# Fitting a helical minibinder to a DUF3606 domain

The site on this DUF3606 domain-containing protein from Xanthomonadales poses a mixed chemical problem. Small aliphatic side chains on a helix lie beside polar loops and charges of both signs, so a binder must cover nonpolar surface while finding partners for the polar groups it shields from water.

Target sequence: MNERRTVVSPLRMPAQSTDRIDLSSHWELTYWATQWGVSPEQIVRAVASVGTNLRLVRRECAAVRSLRV

Starting minibinder, 94 residues: SEEEEGVAAEKMDANLSPAEMDETVSNFGANLAAARDTLRRHPDSPMLRAIVKFVVRGQIRRAERIRRRHPGLAAARPAFARLLDGFKETLALL

Computed backbone of the complex, before any changes:
């Protein structure tokens, strides 16, 4: 029963490159949302704030999580 | 209604060094290219169109805030104004 439905396949993981998040890719949104413990909507809001750079989006999502205790 | 403000971005934008401004301008370039590419690849998706509109409006707000807070750094980089104009042109299509 151990299901990793919230984790995408490592072979299809987002590129290691410098890492733009592609908002047209639902599975990439789901992958990062799961990895960071946020919703896809929170990622879209973060992208609106900082753009598609993955490191900046992650930082923004982490900051927002800290505010909602 | 009101959207959540960019918490970490707002803190960083308040005290940008010249190097951080260069990185910011580079990221604006990538963000604009990504928005345009999404619209090009998915011309008939109302959902992606709405998402890109939301994102582009956010980028315009951030760029205008940065220009207001760091007018010298922004003026020193002609690409800044060009990218801001690019976001506005893209928004006008949405």
């Amino acid at each position: 029963m151990n299901e990793r439905r919230t984790v995408v396949s490592p072979l299809r993981m987002p590129a290691q490159s410098t890492d733009r998040i592609d908002l047209s890719s639902h599975w990439e949104l789901t992958y990062w949302a799961t990895q960071w413990g946020v919703s896809p909507e929170q990622i879209v809001r973060a992208v609106a704030s900082v753009g598609t750079n993955l490191r900046l989006v992650r930082r923004e999502c982490a900051a927002v999580r800290s505010l909602r205790v | 209604s009101e959207e959540e403000e960019g918490v970490a971005a707002e803190k960083m934008d308040a005290n940008l060094s010249p190097a951080e401004m260069d990185e910011t301008v580079s990221n604006f370039g990538a963000n604009l290219a990504a928005a345009r590419d999404t619209l090009r690849r998915h011309p008939d998706s109302p959902m992606l169109r709405a998402i890109v509109k939301f994102v582009v409006r956010g980028q315009i707000r951030r760029a205008e805030r940065i220009r207001r807070r760091h007018p010298g750094l922004a003026a020193a980089r002609p690409a800044f104004a060009r990218l801001l104009d690019g976001f506005k042109e893209t928004l006008a299509l949405l």

All structures and outcomes here come from computational prediction of the interface, and none is confirmed by experiment.

At the start, the backbone of binder Val7, Ala8 and Ala9 in helix 1 hydrogen-bonds to target Glu60. Helix 2 meets the target loops around Arg20 and Thr52, while helix 3 covers target Leu23, Ser24 and the helical face from Val44 to Ala48. Mutations are always in the binder. Each variant is compared with its parent, the best design so far, and its mutations are carried forward only if it comes out ahead.

## The amino terminus and the helical faces

Gly6Glu places an acidic side chain just before helix 1, where glycine grazes target Ser49 and Glu60. The variant is predicted to bind far worse. Glu6 finds no stable partner, and binder Ala9 loses its hydrogen bond to target Glu60. Repulsion from that glutamate, or the loss of glycine's backbone freedom, may be responsible.

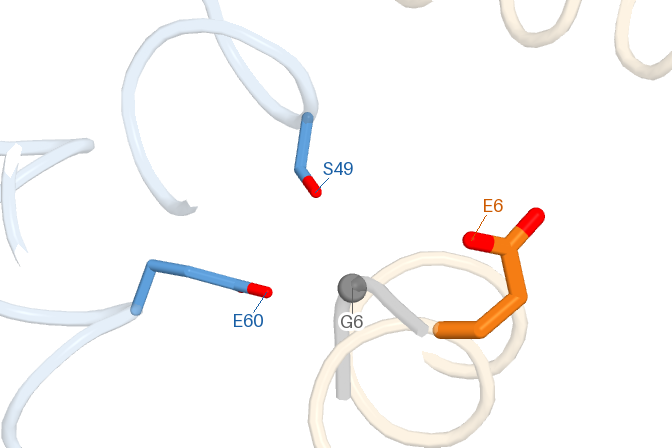
Gly6Glu beside target Ser49 and Glu60, with the old side chain gray, the new one orange and target residues blue. Here and below, any dashes link polar atoms that lie close in one sampled model; the text goes by what most predictions agree on, which may be fewer bonds.

Leu48Phe and Arg62Gln both alter helix 3, where the leucine rests against target Ser24 and the arginine brushes target Ser49 and Val50. The modelled interface deteriorates sharply, and no reliable binding arrangement emerges. Added bulk or lost charge could be the cause; this pair cannot distinguish them.

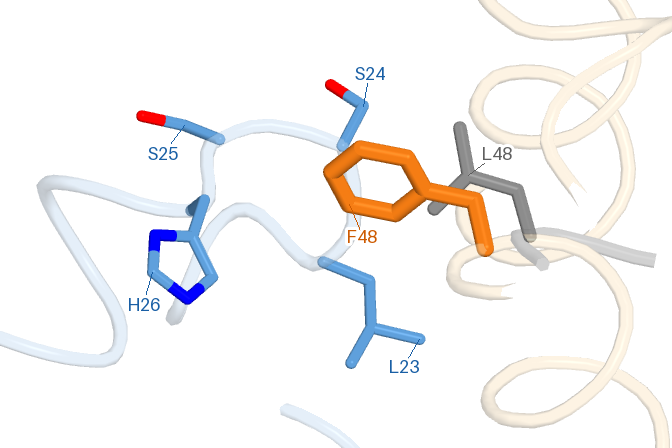
Leu48Phe with target Leu23, Ser24, Ser25 and His26.

The next variant combines Ala30Gln, at a helix 2 contact with target Arg20, with Val55Ala, at a helix 3 contact with target Val47 and Ala48. It comes out behind in the prediction. Gln30 gains a hydrogen bond to the arginine, but Ala55 scarcely reaches its partners, suggesting that lost nonpolar packing outweighs the polar gain.

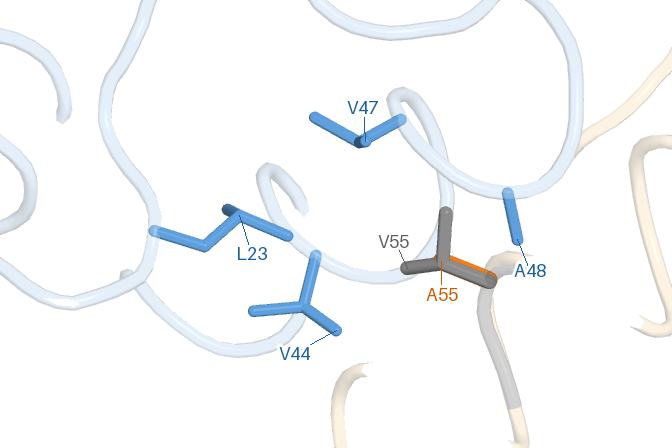
Val55Ala opposite target Leu23, Val44, Val47 and Ala48.

Glu2Leu, in the amino-terminal loop, and Glu10Val, in helix 1, replace residues with no lasting target contact. This variant is predicted to bind better and becomes the parent. Neither new residue engages the target, so contacts do not explain the gain, and neither mutation can be credited alone.

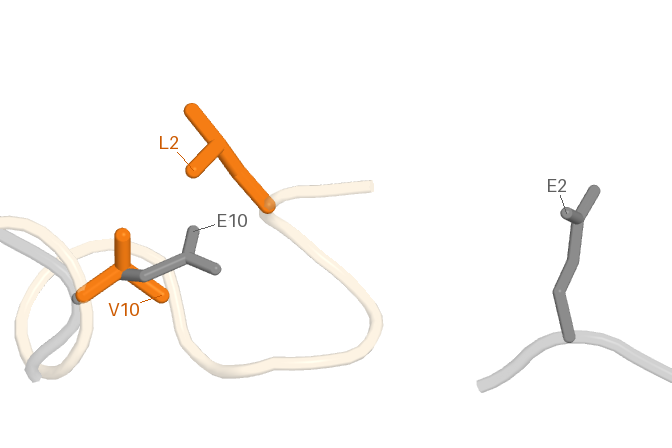
Glu2Leu and Glu10Val, with the old binder laid onto the new pose and no target residue near enough to draw.

Ala30His enlarges a residue that, in this parent, only skims target Arg20. The mutation is predicted to be tolerated, without benefit. His30 lies against the arginine, and binder Glu3 and Arg62 gain polar contacts with target Arg68 and Val50, respectively. Additional contacts evidently need not improve a design.

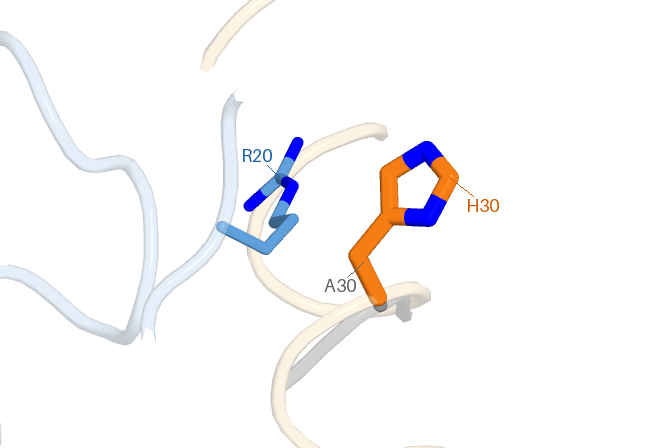
Ala30His next to target Arg20.

Glu3Ala changes a loop residue without a regular partner, while Gly58Ala adds a methyl group where helix 3 passes close to target Ala48. The pair falls far behind in the prediction, and the binder cannot be placed with confidence. Crowding between the helices is plausible, although Gly58Ala is not examined alone.

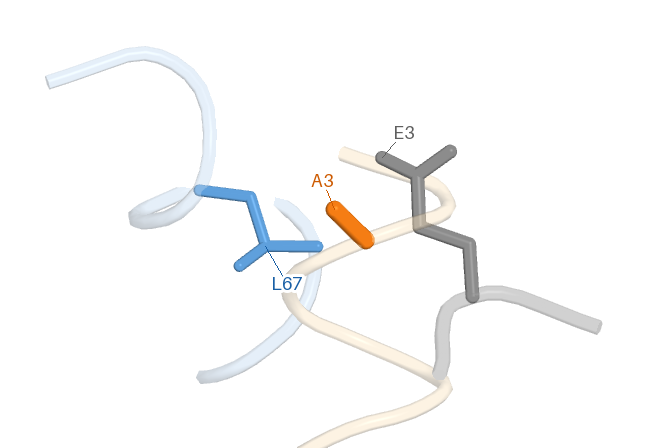
Glu3Ala near target Leu67, with the variant laid onto the parent's pose.

Glu3Gln alters the same unengaged loop position, together with Ala34Asn in helix 2, where alanine just reaches target Thr52. Predicted binding is worse. Gln3 stays free and Asn34 sits against the threonine without a hydrogen bond. Partly burying an unsatisfied amide may be costly, but the lost charge at position 3 could also matter.

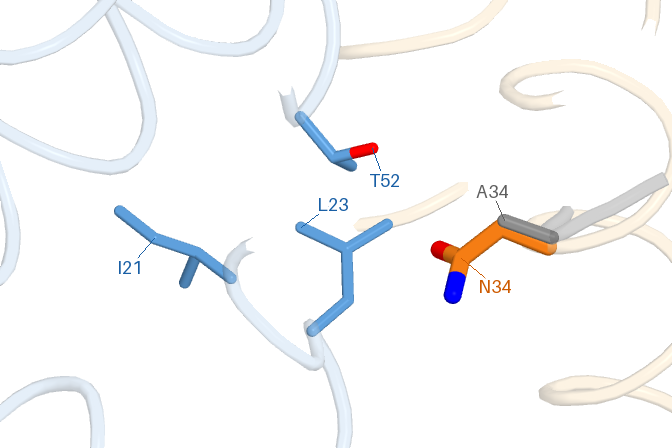
Ala34Asn among target Ile21, Leu23 and Thr52.

Glu4His replaces another loop glutamate with no persistent target contact. The modelled interface is about as good as before. His4 is likewise unengaged, and a new contact between binder Ala8 and target Arg59 brings no evident advantage.

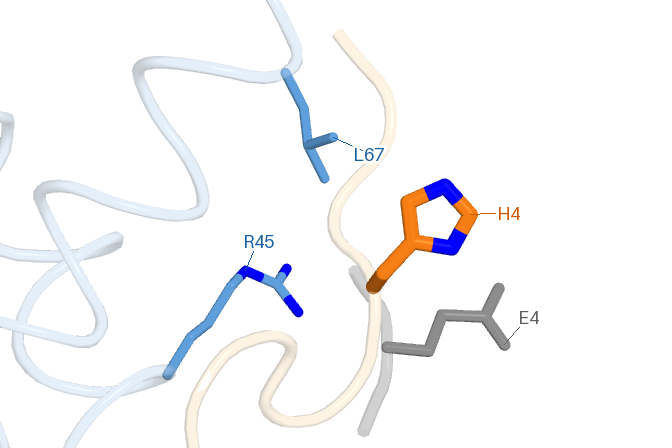
Glu4His with target Arg45 and Leu67.

## Around the target helix from Val44 to Val50

Gly6Leu enlarges the glycine near target Ser49 and Glu60, and Phe54Ile removes the helix 3 ring that covers target Val44, Arg45 and Ala48. Together they are predicted to be severely damaging, leaving no dependable model of the complex. Leucine may crowd the loop, and isoleucine may be a poor substitute for a broad aromatic face.

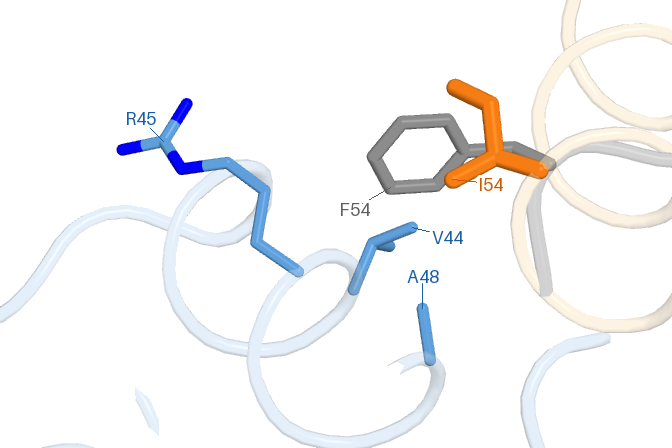
Phe54Ile facing target Val44, Arg45 and Ala48.

Arg62Gln now appears alone, changing the residue that lightly contacts target Ser49 and Val50. The variant is predicted to bind far worse, and its placement is uncertain. This mutation could therefore account for the earlier result with Leu48Phe. Arginine's reach or positive charge appears to matter more than its sparse contacts suggest, perhaps because the end of a helix exposes carbonyl oxygens that attract a cation.

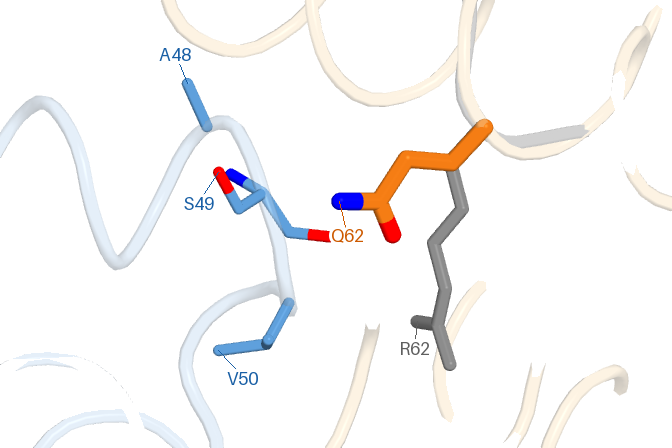
Arg62Gln near target Ala48, Ser49 and Val50, with the variant laid onto the parent's pose.

Glu5Leu makes a loop residue at the edge of target Ser49 nonpolar. The modelled interface deteriorates. Leu5 leans on target Arg45, while binder Asn31 loses a hydrogen bond to target Thr52, so the local gain may come at the expense of fit elsewhere.

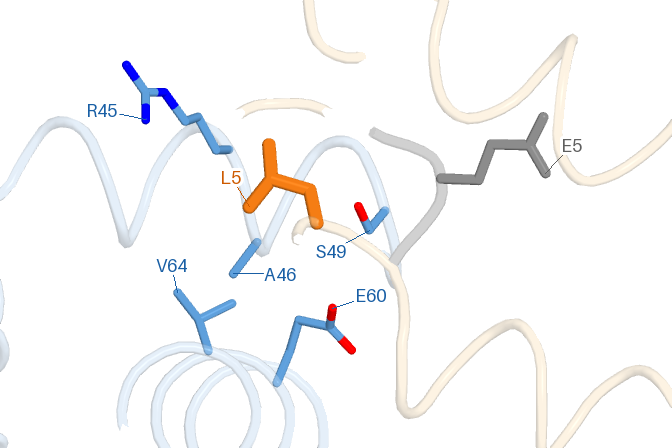
Glu5Leu near target Arg45, Ser49 and Glu60, with the old binder laid onto the new pose.

Ala8Arg alters a helix 1 residue that touches target Glu60 and bonds to it through the backbone; Val55Tyr replaces the valine against target Val47 and Ala48. The combination comes out far behind in the prediction, with no well-defined complex. Tyrosine may be too large for the valine's space, though the arginine may contribute.

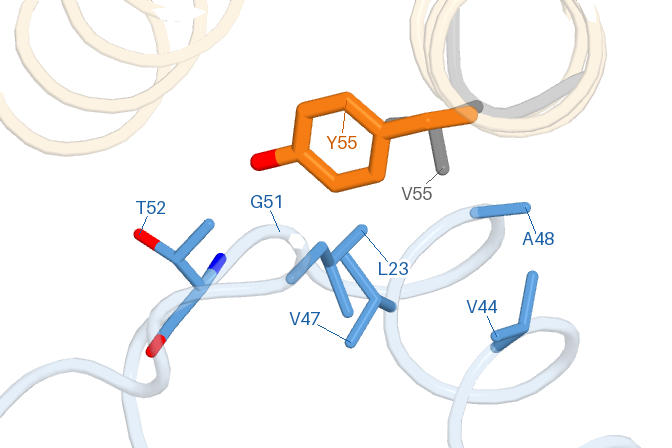
Val55Tyr, laid onto the parent's pose, among target Leu23, Val47, Ala48 and Thr52.

Val55Ile adds just one methylene at that contact with target Val47 and Ala48. It is predicted to bind worse. Ile55 keeps both partners and also reaches target Leu23, so lost contact is not the explanation. With the alanine and tyrosine variants, this suggests a space fitted to valine, although only isoleucine is tested alone.

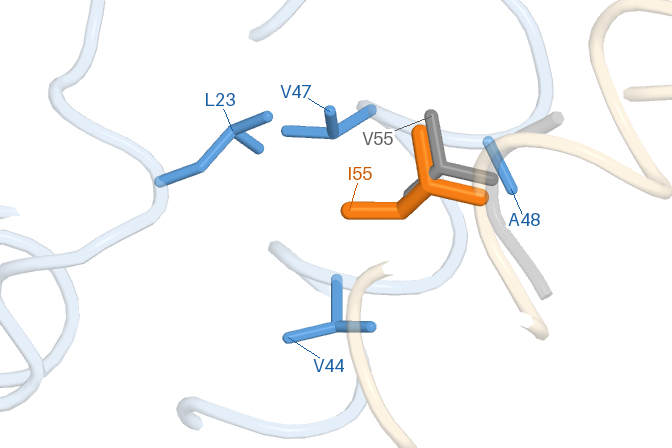
Val55Ile against target Leu23, Val44, Val47 and Ala48.

Gly6Ala adds a methyl group near target Ser49 and Glu60, and Phe54Tyr adds a hydroxyl to the ring over target Val44, Arg45 and Ala48. The modelled interface deteriorates greatly. Tyr54 retains the ring's contacts, but binder Val7 and Ala8 lose their backbone bonds to target Glu60, and Val7 leaves target Leu67. This points toward a need for glycine at position 6, consistent with the glutamate and leucine variants, without clearing the tyrosine.

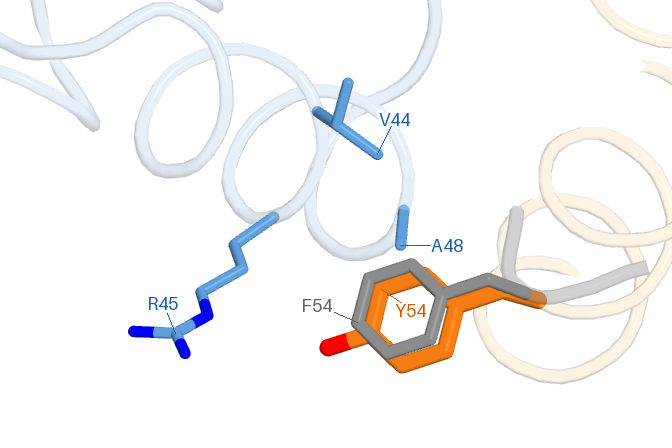
Phe54Tyr over target Val44, Arg45 and Ala48.

## The target loops and the adjoining helix

Asn27Asp puts a negative charge on a helix 2 residue that hydrogen-bonds to target Arg20. The mutation is predicted to be advantageous and is carried forward. Asp27 forms a salt bridge with that arginine, and binder Arg62 gains a hydrogen bond to the backbone of target Val50. Aspartate probably helps by supplying a complementary charge with almost no change in shape.

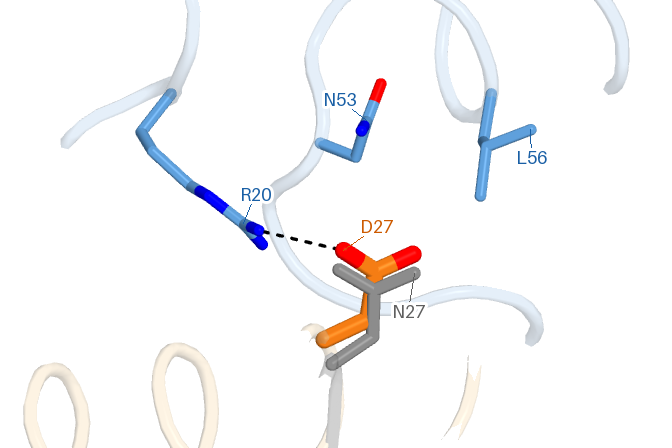
Asn27Asp with target Arg20, Asn53 and Leu56.

Glu5Asp shortens the loop residue bordering target Ser49, while Met12Arg replaces a helix 1 methionine lying against target Leu56. In the prediction, the pair comes out behind. Asp5 keeps its marginal contact, but Arg12 hardly meets the leucine. Lost nonpolar packing is a likely reason, though the mutations are not separated.

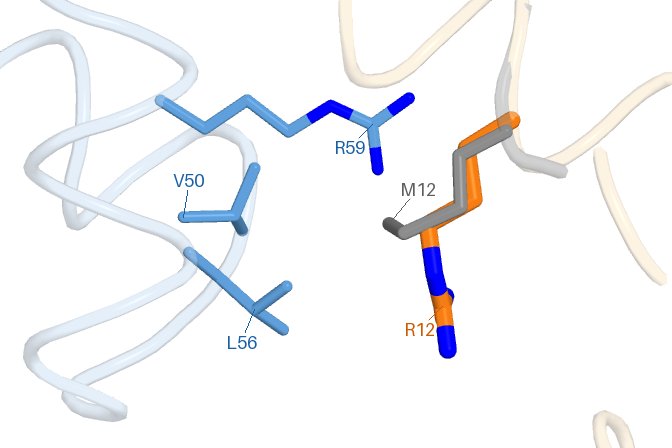
Met12Arg beside target Val50, Leu56 and Arg59.

Leu48Thr introduces a shorter, polar side chain where helix 3 rests on target Ser24. The predicted damage is large. Thr48 makes only glancing contact with the serine, binder Ala30 leaves target Arg20, and binder Ile51 and Val55 acquire new neighbours. The binder may settle differently without leucine's reach, and threonine is also less suited to a helix.

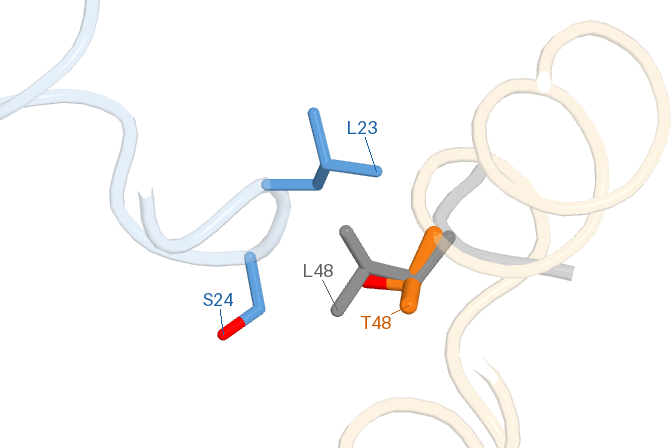
Leu48Thr next to target Leu23 and Ser24.

Asn31Asp and Ala34Trp lie about a turn apart on helix 2. The asparagine hydrogen-bonds to target Arg20 and Thr52 and touches target Gly51, whereas the alanine only grazes that threonine. The modelled interface improves, and both mutations enter the parent. Asp31 forms a salt bridge with target Arg20 while keeping its other partners. Trp34 spreads across target Asp22, Leu23 and Thr52 and hydrogen-bonds to the aspartate. Together, charge pairing and wider coverage seem to outweigh the contacts lost between binder His42 and target Ser24, and between binder Val55 and target Ala48.

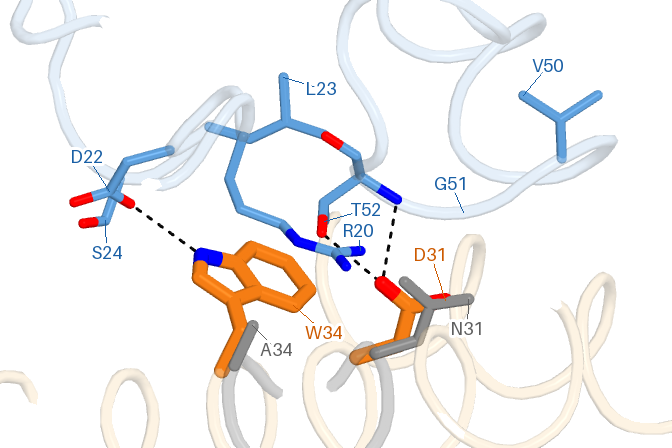
Asn31Asp and Ala34Trp with target Arg20, Asp22, Leu23, Gly51 and Thr52.

Glu23Leu removes a helix 2 charge in faint contact with target Arg55. Predicted binding is essentially unchanged, and the parent stands. The new leucine has no consistent partner, suggesting that this position is peripheral.

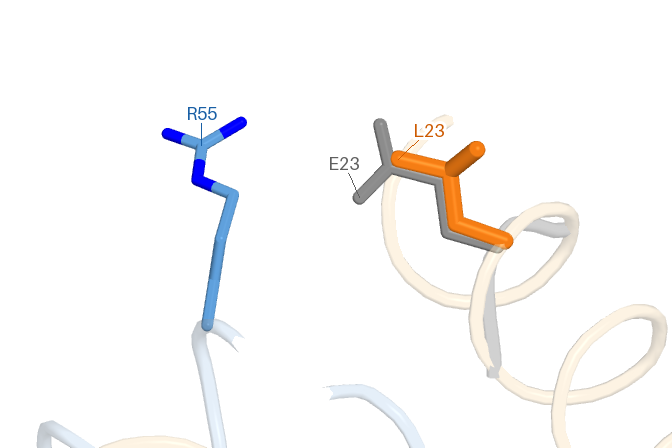
Glu23Leu near target Arg55.

## The assembled interface

The best design carries Glu2Leu, Glu10Val, Asn27Asp, Asn31Asp and Ala34Trp. It is predicted to bind far better than the starting design, and its interface is modelled with confidence.

Its sequence: SLEEEGVAAVKMDANLSPAEMDETVSDFGADLAWARDTLRRHPDSPMLRAIVKFVVRGQIRRAERIRRRHPGLAAARPAFARLLDGFKETLALL

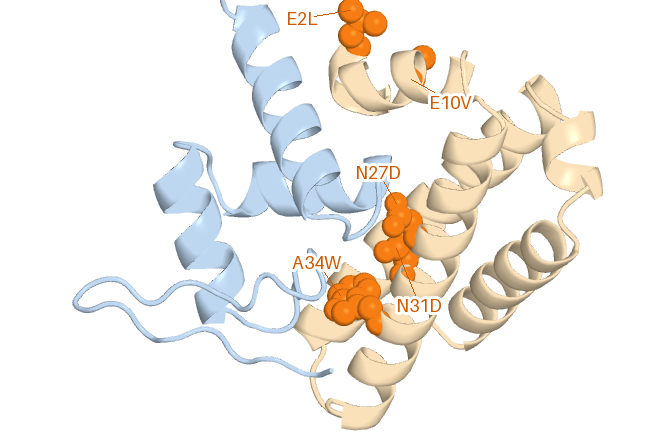
The whole final complex, with the target pale blue, the binder pale orange and side chains that differ from the start as orange spheres.

The predictions favor a binder whose helix 2 complements the target loops. Aspartates at positions 27 and 31 pair with target Arg20, and tryptophan at 34 offers both a broad ring and a hydrogen-bond donor for target Asp22, although the benefits at 31 and 34 are seen only jointly. On helix 3, they favor nonpolar side chains of closely matched size, namely Leu48, Phe54 and Val55, with Arg62 reaching the backbone of target Val50. Binder Ile51 and Gln59 also make contacts but are untested. On helix 1, the favored arrangement holds the backbone of residues 7 to 9 against target Glu60, with nonpolar Met12 on target Leu56.

The changes to avoid, according to the predictions, are adding a side chain at binder Gly6, resizing Val55, and exchanging Leu48 for threonine or Arg62 for glutamine. Replacing Glu5 or Gly58 also warrants caution. Light contact does not mark a position as free to change, and a new contact appears most useful when it matches the target's charge and shape.